# Nanobody variants against a Hyphomicrobiales thioesterase

The target is a thioesterase from Hyphomicrobiales.

Target sequence: MDATRKFATMVTDDLIDGYGHMNMVHYLAAFSKAADLRLDASIRLSPDGSMTSGLVTAEARVAYKKEAMRGDNLLLTTWIADLDEKRVHVAQTMVRGDGTLLSTAEQLFLNFNLLSRRVEPFLPDVLAELGRGVEADSGKFDPGIVSRRMGISRIV

Starting nanobody, numbered sequentially along its chain: EVQLLESGGGEVQPGGSLRLSCAASGSSISNYYMSWYRQAPGKQREWVSTIFRSGRTLYAESVKGRFTISRDNAKNTLYLQMSSLRAEDTAVYYCARTDYEVGNNLNVKTYWGQGTLVTVKP

Predicted starting complex, target first:
């Protein structure tokens, strides 16, 4: 079982806007925390315990389907949708405790060397670990989460 | 704002065991990379172990197989179980919290506790 796929949190008072529901920026914040958990394998330490690499966001898309309210229990799920030598793409959902889908997201991350401050390929063992994640998550999420583009659809 | 308080240090015979604790105030430690470091007299501080948000653990080679890092999220407490202690393990042990988030935040910052002394007597 892959426990890193799931992230549970709650809508607290400090997340509520003037209309009584969770502000849109806090959805992305929750999705980013969930992605952190799923992608821990990408983190490496030097012998002195300092971080040598991290992930930077290249793109993020959030679809807001229903409002999250004060006190809602949220379950976020993160799947590794795709991977190449220096990029990882995740698909995400946010579900309320009653099973209601509140939001979906996708994020594209670049592997970043914290010392050189450059985008660099994943180390081979990191790439292999993330690749196993892609395999494990294949068929586990709605591909529509990562296949849509932002735009205005018109009937031709 | 961040407070980390170590305890459990003391004197122990070679081959003995101790468990260090680090009580954290504020945000849950499960949201952060939590580490132990140590500093022997006259030496630079050295990394001992890290537990990641996922629960994955890493150890310095000098302690691998003898020390175990763990956490109790309900008590917001980090632990270091030390066994088969040697004279060279004598040091002040520090708890550390590292703030790093995947994505936009490249500003890595580390917060330190006050330390707890471990002495392994000959």
């Amino acid at each position: 079982m892959d426990a890193t796929r799931k992230f549970a949190t709650m809508v607290t008072d400090d997340l509520i806007d003037g209309y009584g529901h969770m502000n849109m920026v806090h959805y992305l914040a929750a999705f980013s925390k969930a992605a952190d958990l799923r992608l821990d394998a990408s983190i490496r330490l030097s012998p002195d315990g300092s971080m040598t690499s991290g992930l930077v966001t290249a793109e993020a898309r959030v679809a807001y389907k229903k409002e999250a309210m004060r006190g809602d229990n949220l379950l976020l799920t993160t799947w590794i949708a795709d991977l190449d030598e220096k990029r990882v793409h995740v698909a995400q959902t946010m579900v309320r405790g009653d099973g209601t889908l509140l939001s979906t997201a996708e994020q594209l991350f670049l592997n970043f060397n914290l010392l050189s401050r450059r985008v660099e390929p994943f180390l081979p063992d990191v790439l292999a670990e993330l690749g196993r994640g892609v395999e494990a998550d294949s068929g586990k999420f709605d591909p529509g989460i990562v296949s849509r583009r932002m735009g205005i659809s018109r009937i031709v | 704002e961040v407070q980390l308080l170590e305890s459990g240090g003391g004197e122990v015979q070679p081959g003995g065991s101790l468990r260090l604790s680090c009580a954290a105030s504020g945000s849950s430690i499960s949201n952060y990379y939590m580490s132990w470091y140590r500093q022997a007299p006259g030496k630079q501080r050295e990394w001992v172990s890290t537990i990641f948000r996922s629960g994955r653990t890493l150890y310095a080679e000098s302690v691998k197989g003898r020390f175990t890092i763990s956490r109790d999220n309900a008590k917001n407490t980090l632990y270091l179980q030390m066994s088969s202690l040697r004279a060279e393990d004598t040091a002040v042990y520090y708890c550390a919290r590292t703030d790093y988030e995947v994505g936009n935040n490249l500003n890595v910052k580390t917060y330190w506790g006050q330390g707890t002394l471990v002495t392994v007597k000959p």

All structures and changes in binding described here are computed, not measured.

Mutant 1. The swap is G to W at position 103, in CDR3, and predicted affinity falls. The glycine's backbone hydrogen bonds to the backbone of target L55, whereas the tryptophan mutant cannot be placed reliably. So close an approach between the chains probably leaves little room for a large ring.

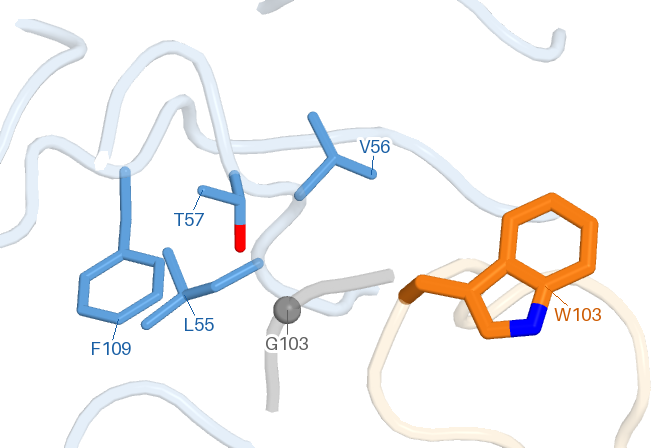
G to W at position 103, overlaid on the earlier pose near target L55, V56, T57 and F109, with the old side chain gray, the new one orange and target residues blue. Throughout, dashed lines are the polar contacts of just the one model drawn; the discussion ignores those that don't recur across predictions.

Mutant 2. Swapping T to M at position 98 and Y to S at position 100, both in CDR3, lowers predicted affinity. T98 has no consistent partner, but Y100 lies against target M51 and G54 and hydrogen bonds to the L55 backbone. The mutant has no dependable pose. Serine is probably too short to replace the tyrosine, though the methionine may also contribute.

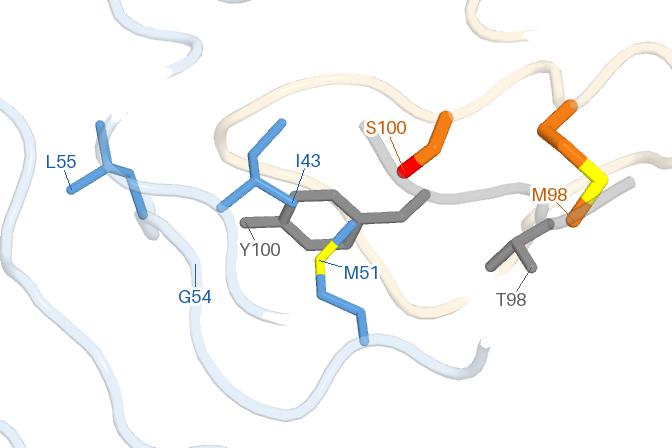
Y to S at position 100 and T to M at position 98, with target I43, M51, G54 and L55.

Mutant 3. With T to M at position 50 and F to V at position 52, both in CDR2, predicted affinity falls sharply. Both original residues rest on target L45, and F52 also covers D40 and I43. The new contacts are uncertain. Valine may leave this largely hydrophobic patch underfilled, or methionine may crowd it.

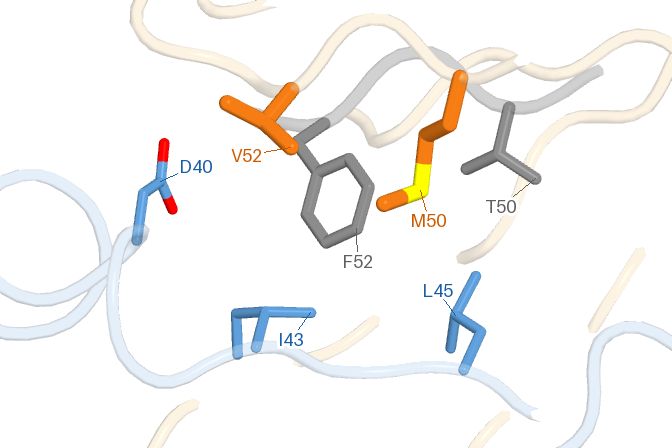
F to V at position 52 and T to M at position 50, with target D40, I43 and L45.

Mutant 4. T to F at position 50 comes with L to F at position 106, and predicted affinity falls steeply. T50 sits against target L45, while L106 in CDR3 meets target V56, F112 and L114. Phenylalanine is hydrophobic like both patches, yet no convincing complex emerges. Excess bulk at either site is a possible cause.

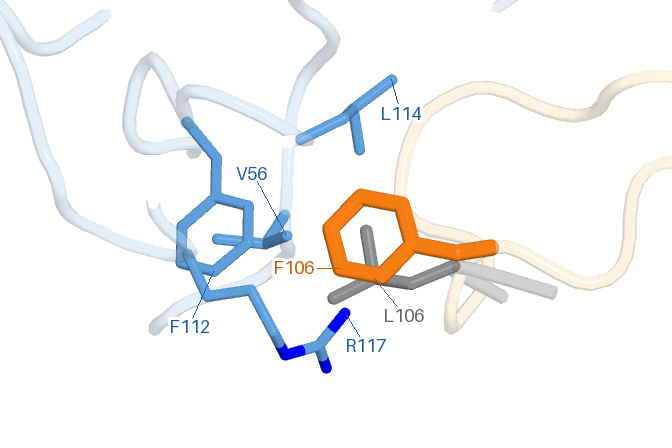
L to F at position 106, with target V56, F112, L114 and R117.

Mutant 5. The swaps S to N at position 54, in CDR2, and V to M at position 108, in CDR3, bring a large fall in predicted affinity. S54 hydrogen bonds to target D40 through both side chain and backbone, while V108 only grazes target L114. The mutant's pose is unresolved. Asparagine may be too long to reproduce the serine's bond, but its effect cannot be separated from the methionine's.

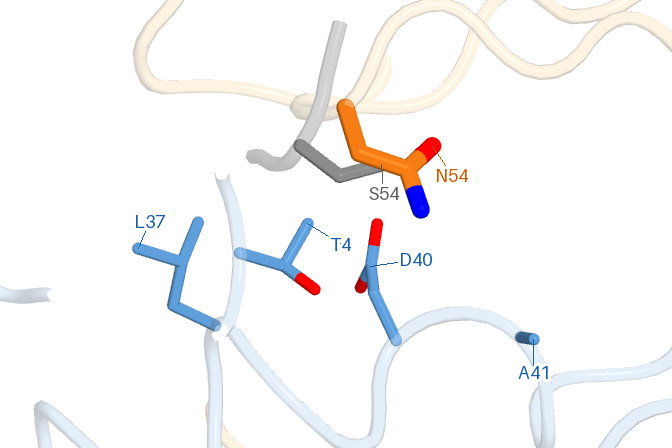
S to N at position 54, with target T4, L37, D40 and A41.

Mutant 6. L to G at position 106 leaves predicted affinity about level. The leucine's packing against target V56, F112 and L114 gives way to faint contact with those residues and R117, which suggests that this side chain adds little net benefit. The starting nanobody remains the best design so far.

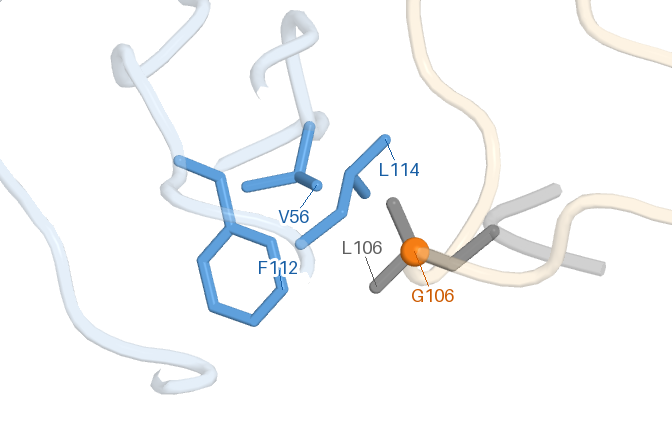
L to G at position 106, with target V56, F112 and L114.

Mutant 7. After F to Y at position 52 and S to T at position 54, predicted affinity falls a long way. Both original residues touch target D40, and F52 extends over I43 and L45. The swaps add just a hydroxyl and a methyl group, yet leave no trustworthy pose, so the fit may be tight at one or both positions.

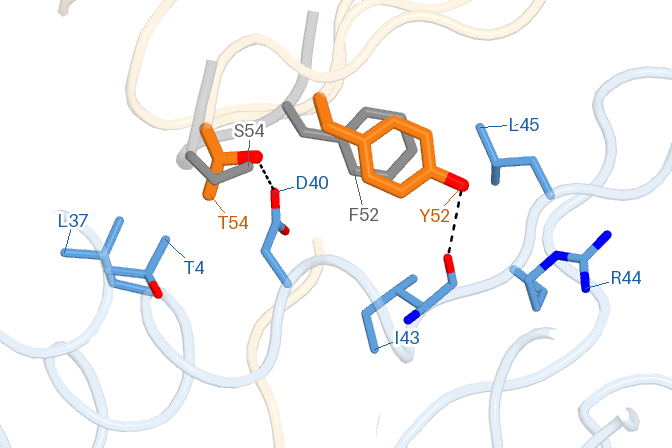
F to Y at position 52 and S to T at position 54, with target T4, L37, D40, I43, R44 and L45.

Mutant 8. This mutant pairs F to M at position 52 with S to N at position 54, and predicted affinity falls heavily. A flexible chain replaces the flat ring on target I43 and L45, and an amide replaces the hydroxyl bonded to target D40. Either could loosen the fit, but the modelled complex is too uncertain to show which.

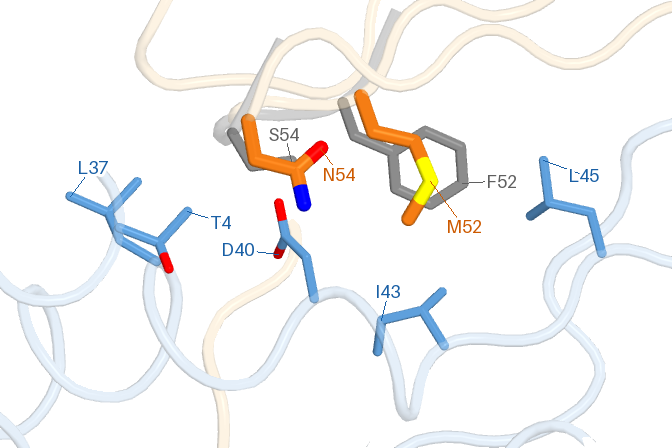
S to N at position 54 and F to M at position 52, with target T4, L37, D40, I43 and L45.

Mutant 9. With F to P at position 52 and R to K at position 53, predicted affinity falls. R53 lies along target D36, and lysine keeps its positive charge. Proline removes the aromatic cover from target I43 and L45 and constrains the CDR2 backbone. It seems the more disruptive swap, although no reliable pose confirms this.

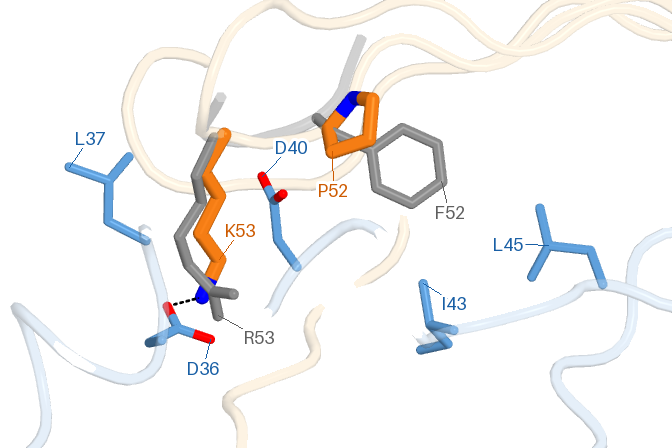
R to K at position 53 and F to P at position 52, with target D36, L37, D40, I43 and L45.

Mutant 10. The swap is E to S at position 101, in CDR3, and predicted affinity rises sharply. The glutamate holds a negative charge near target D36, whereas the small, neutral serine just brushes it, so relief of repulsion is the likely reason. Binder V102 also gains contact with target S32, while binder S54 loses its backbone hydrogen bond to D40. This becomes the best design so far.

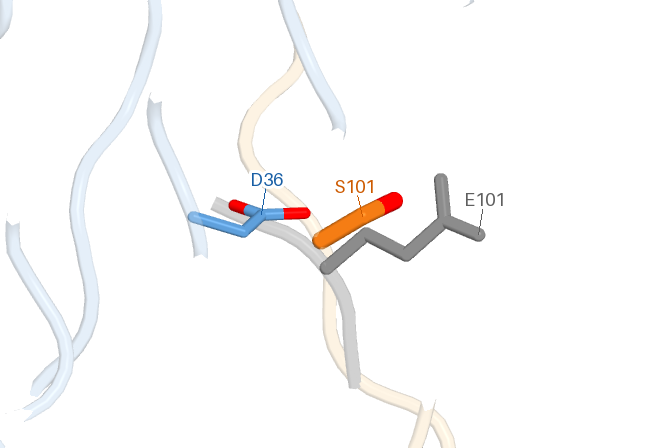
E to S at position 101, with target D36.

Mutant 11. N to L at position 31, in CDR1, and R to M at position 53 leave predicted affinity essentially unchanged. L31 settles against target F7, which the asparagine only skims, and its backbone bonds to target K33. M53 gives up a salt bridge with target D36 to lie across K33, D36 and L37, and the backbones of binder M53 and S54 bond to D40. However, binder V102 loses target S32 and binder V108 loses target M51. Gains and losses may cancel, and neither swap is kept here.

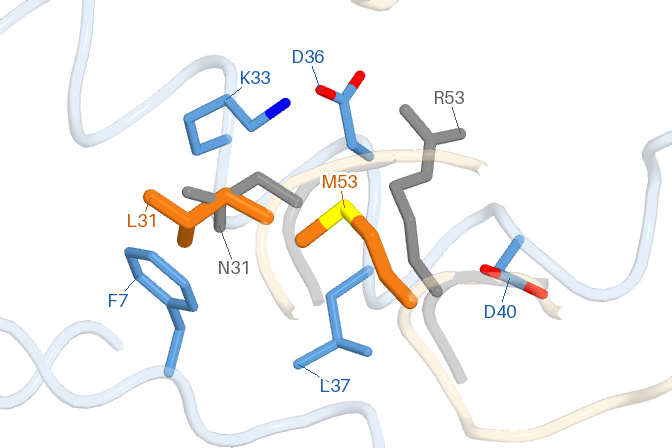
R to M at position 53 and N to L at position 31, with target F7, K33, D36, L37 and D40.

Mutant 12. Combining N to L at position 31 with L to G at position 106 raises predicted affinity. Position 31 merely trades a light touch on target F7 for one on K33. Position 106 gives up packing against target G54, L55, V56, F112 and L114, and the backbones of binder G106 and N105 now hydrogen bond to target R117. Binder V102 gains backbone bonds to target T57 while losing its packing against D36. Glycine may let CDR3 settle differently, but it makes little difference alone in mutant 6, before S101 is present, so the credit belongs to the pair. Both swaps join the best design so far.

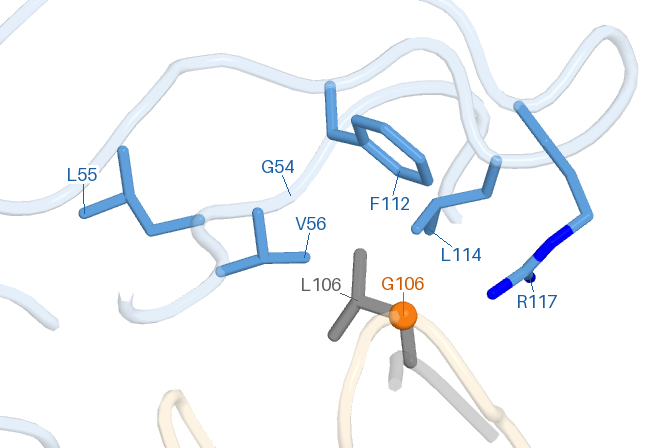
L to G at position 106, with target G54, L55, V56, F112, L114 and R117.

Mutant 13. On swapping F to R at position 52, predicted affinity falls sharply. The phenylalanine covers target D40, I43 and L45, and the arginine mutant finds no well-defined pose. Although arginine could in principle pair with D40, its charged tip probably suits the two hydrophobic residues poorly. This single swap is the most direct evidence that F52 matters.

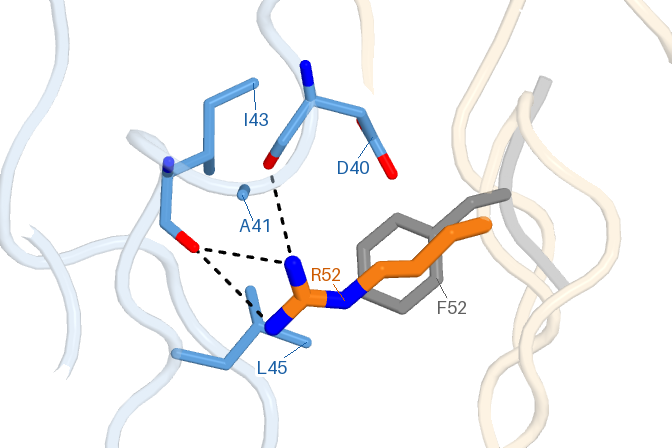
F to R at position 52, with target D40, A41, I43 and L45.

Mutant 14. R to E at position 53 and N to P at position 105, in CDR3, make predicted affinity fall. R53 forms salt bridges with target D36 and D40. Glutamate gains one with K33 but puts a negative charge beside both aspartates. P105 exchanges the backbone bond to target R117 for packing against G54, L55, V56 and L114. Binder F52 and S54 also stop packing against D40, and V102 loses its bond to the target T57 backbone. Repulsion, a shifted CDR3 or both could be responsible.

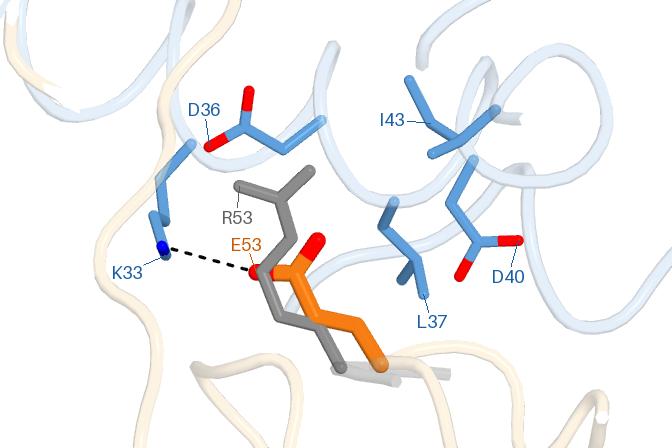
R to E at position 53, with target K33, D36, L37, D40 and I43.

Mutant 15. With R to M at position 53 and N to Q at position 107, in CDR3, predicted affinity rises. M53 replaces the arginine's salt bridges with packing along target K33, D36 and L37 and a backbone bond to D40. That aspartate also gains a salt bridge from binder R56 and a backbone bond from S54, while the binder L31 backbone bonds to K33. Q107 loses the asparagine's slight contact with target R117. The contacts point toward methionine, but it is never tested alone and brings no net gain as part of mutant 11. Both swaps are kept.

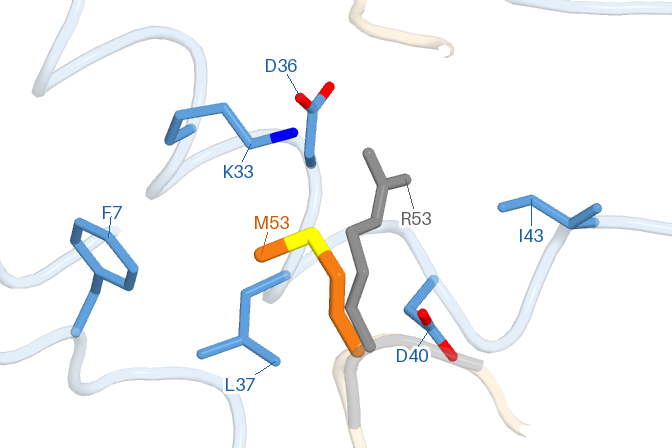
R to M at position 53, with target F7, K33, D36, L37, D40 and I43.

Mutant 15 is the best design overall, with predicted affinity far above the start and a confidently modelled interface. It differs from the start by carrying L31, M53, S101, G106 and Q107.

Final sequence: EVQLLESGGGEVQPGGSLRLSCAASGSSISLYYMSWYRQAPGKQREWVSTIFMSGRTLYAESVKGRFTISRDNAKNTLYLQMSSLRAEDTAVYYCARTDYSVGNNGQVKTYWGQGTLVTVKP

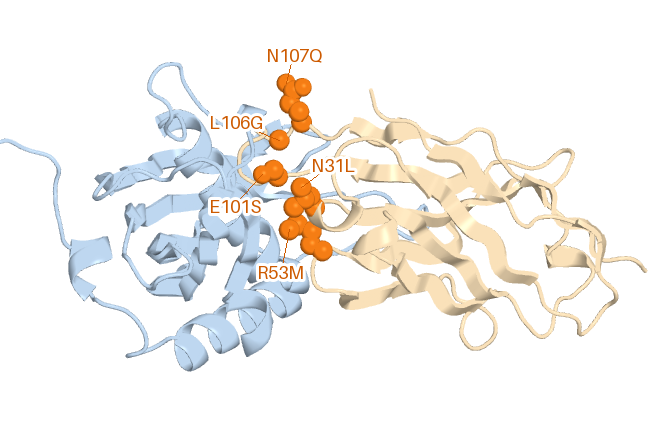
The whole final complex, with the target pale blue, the binder pale orange and the side chains that differ from the start as orange spheres.

The predictions favor a binder that covers the target's hydrophobic I43, L45 and M51, here with F52 and Y100 supported by Y33, W47, T50 and L58. Position 52 is best left as phenylalanine, since every mutant replacing it fares worse. Small hydroxyl side chains at 50 and 54 and tyrosine at 100 also look preferable, though that evidence comes from paired swaps.

Near the target's D36 and D40, the predictions favor a small, neutral polar residue at binder position 101, where serine hydrogen bonds to D36 in the final model, along with S54 and R56 to engage D40. Position 53 accommodates a long neutral or positive side chain, methionine or arginine. An acid is best avoided at 101, and probably at 53.

In CDR3, the favored arrangement has V102 against target S32, L55 and F109, with backbone hydrogen bonds to target T57 and R117. Glycine is preferred to tryptophan at 103, and glycine serves well at 106 in the company of L31 and S101. In this part of the loop, the predictions appear to reward a close backbone fit over added hydrophobic bulk.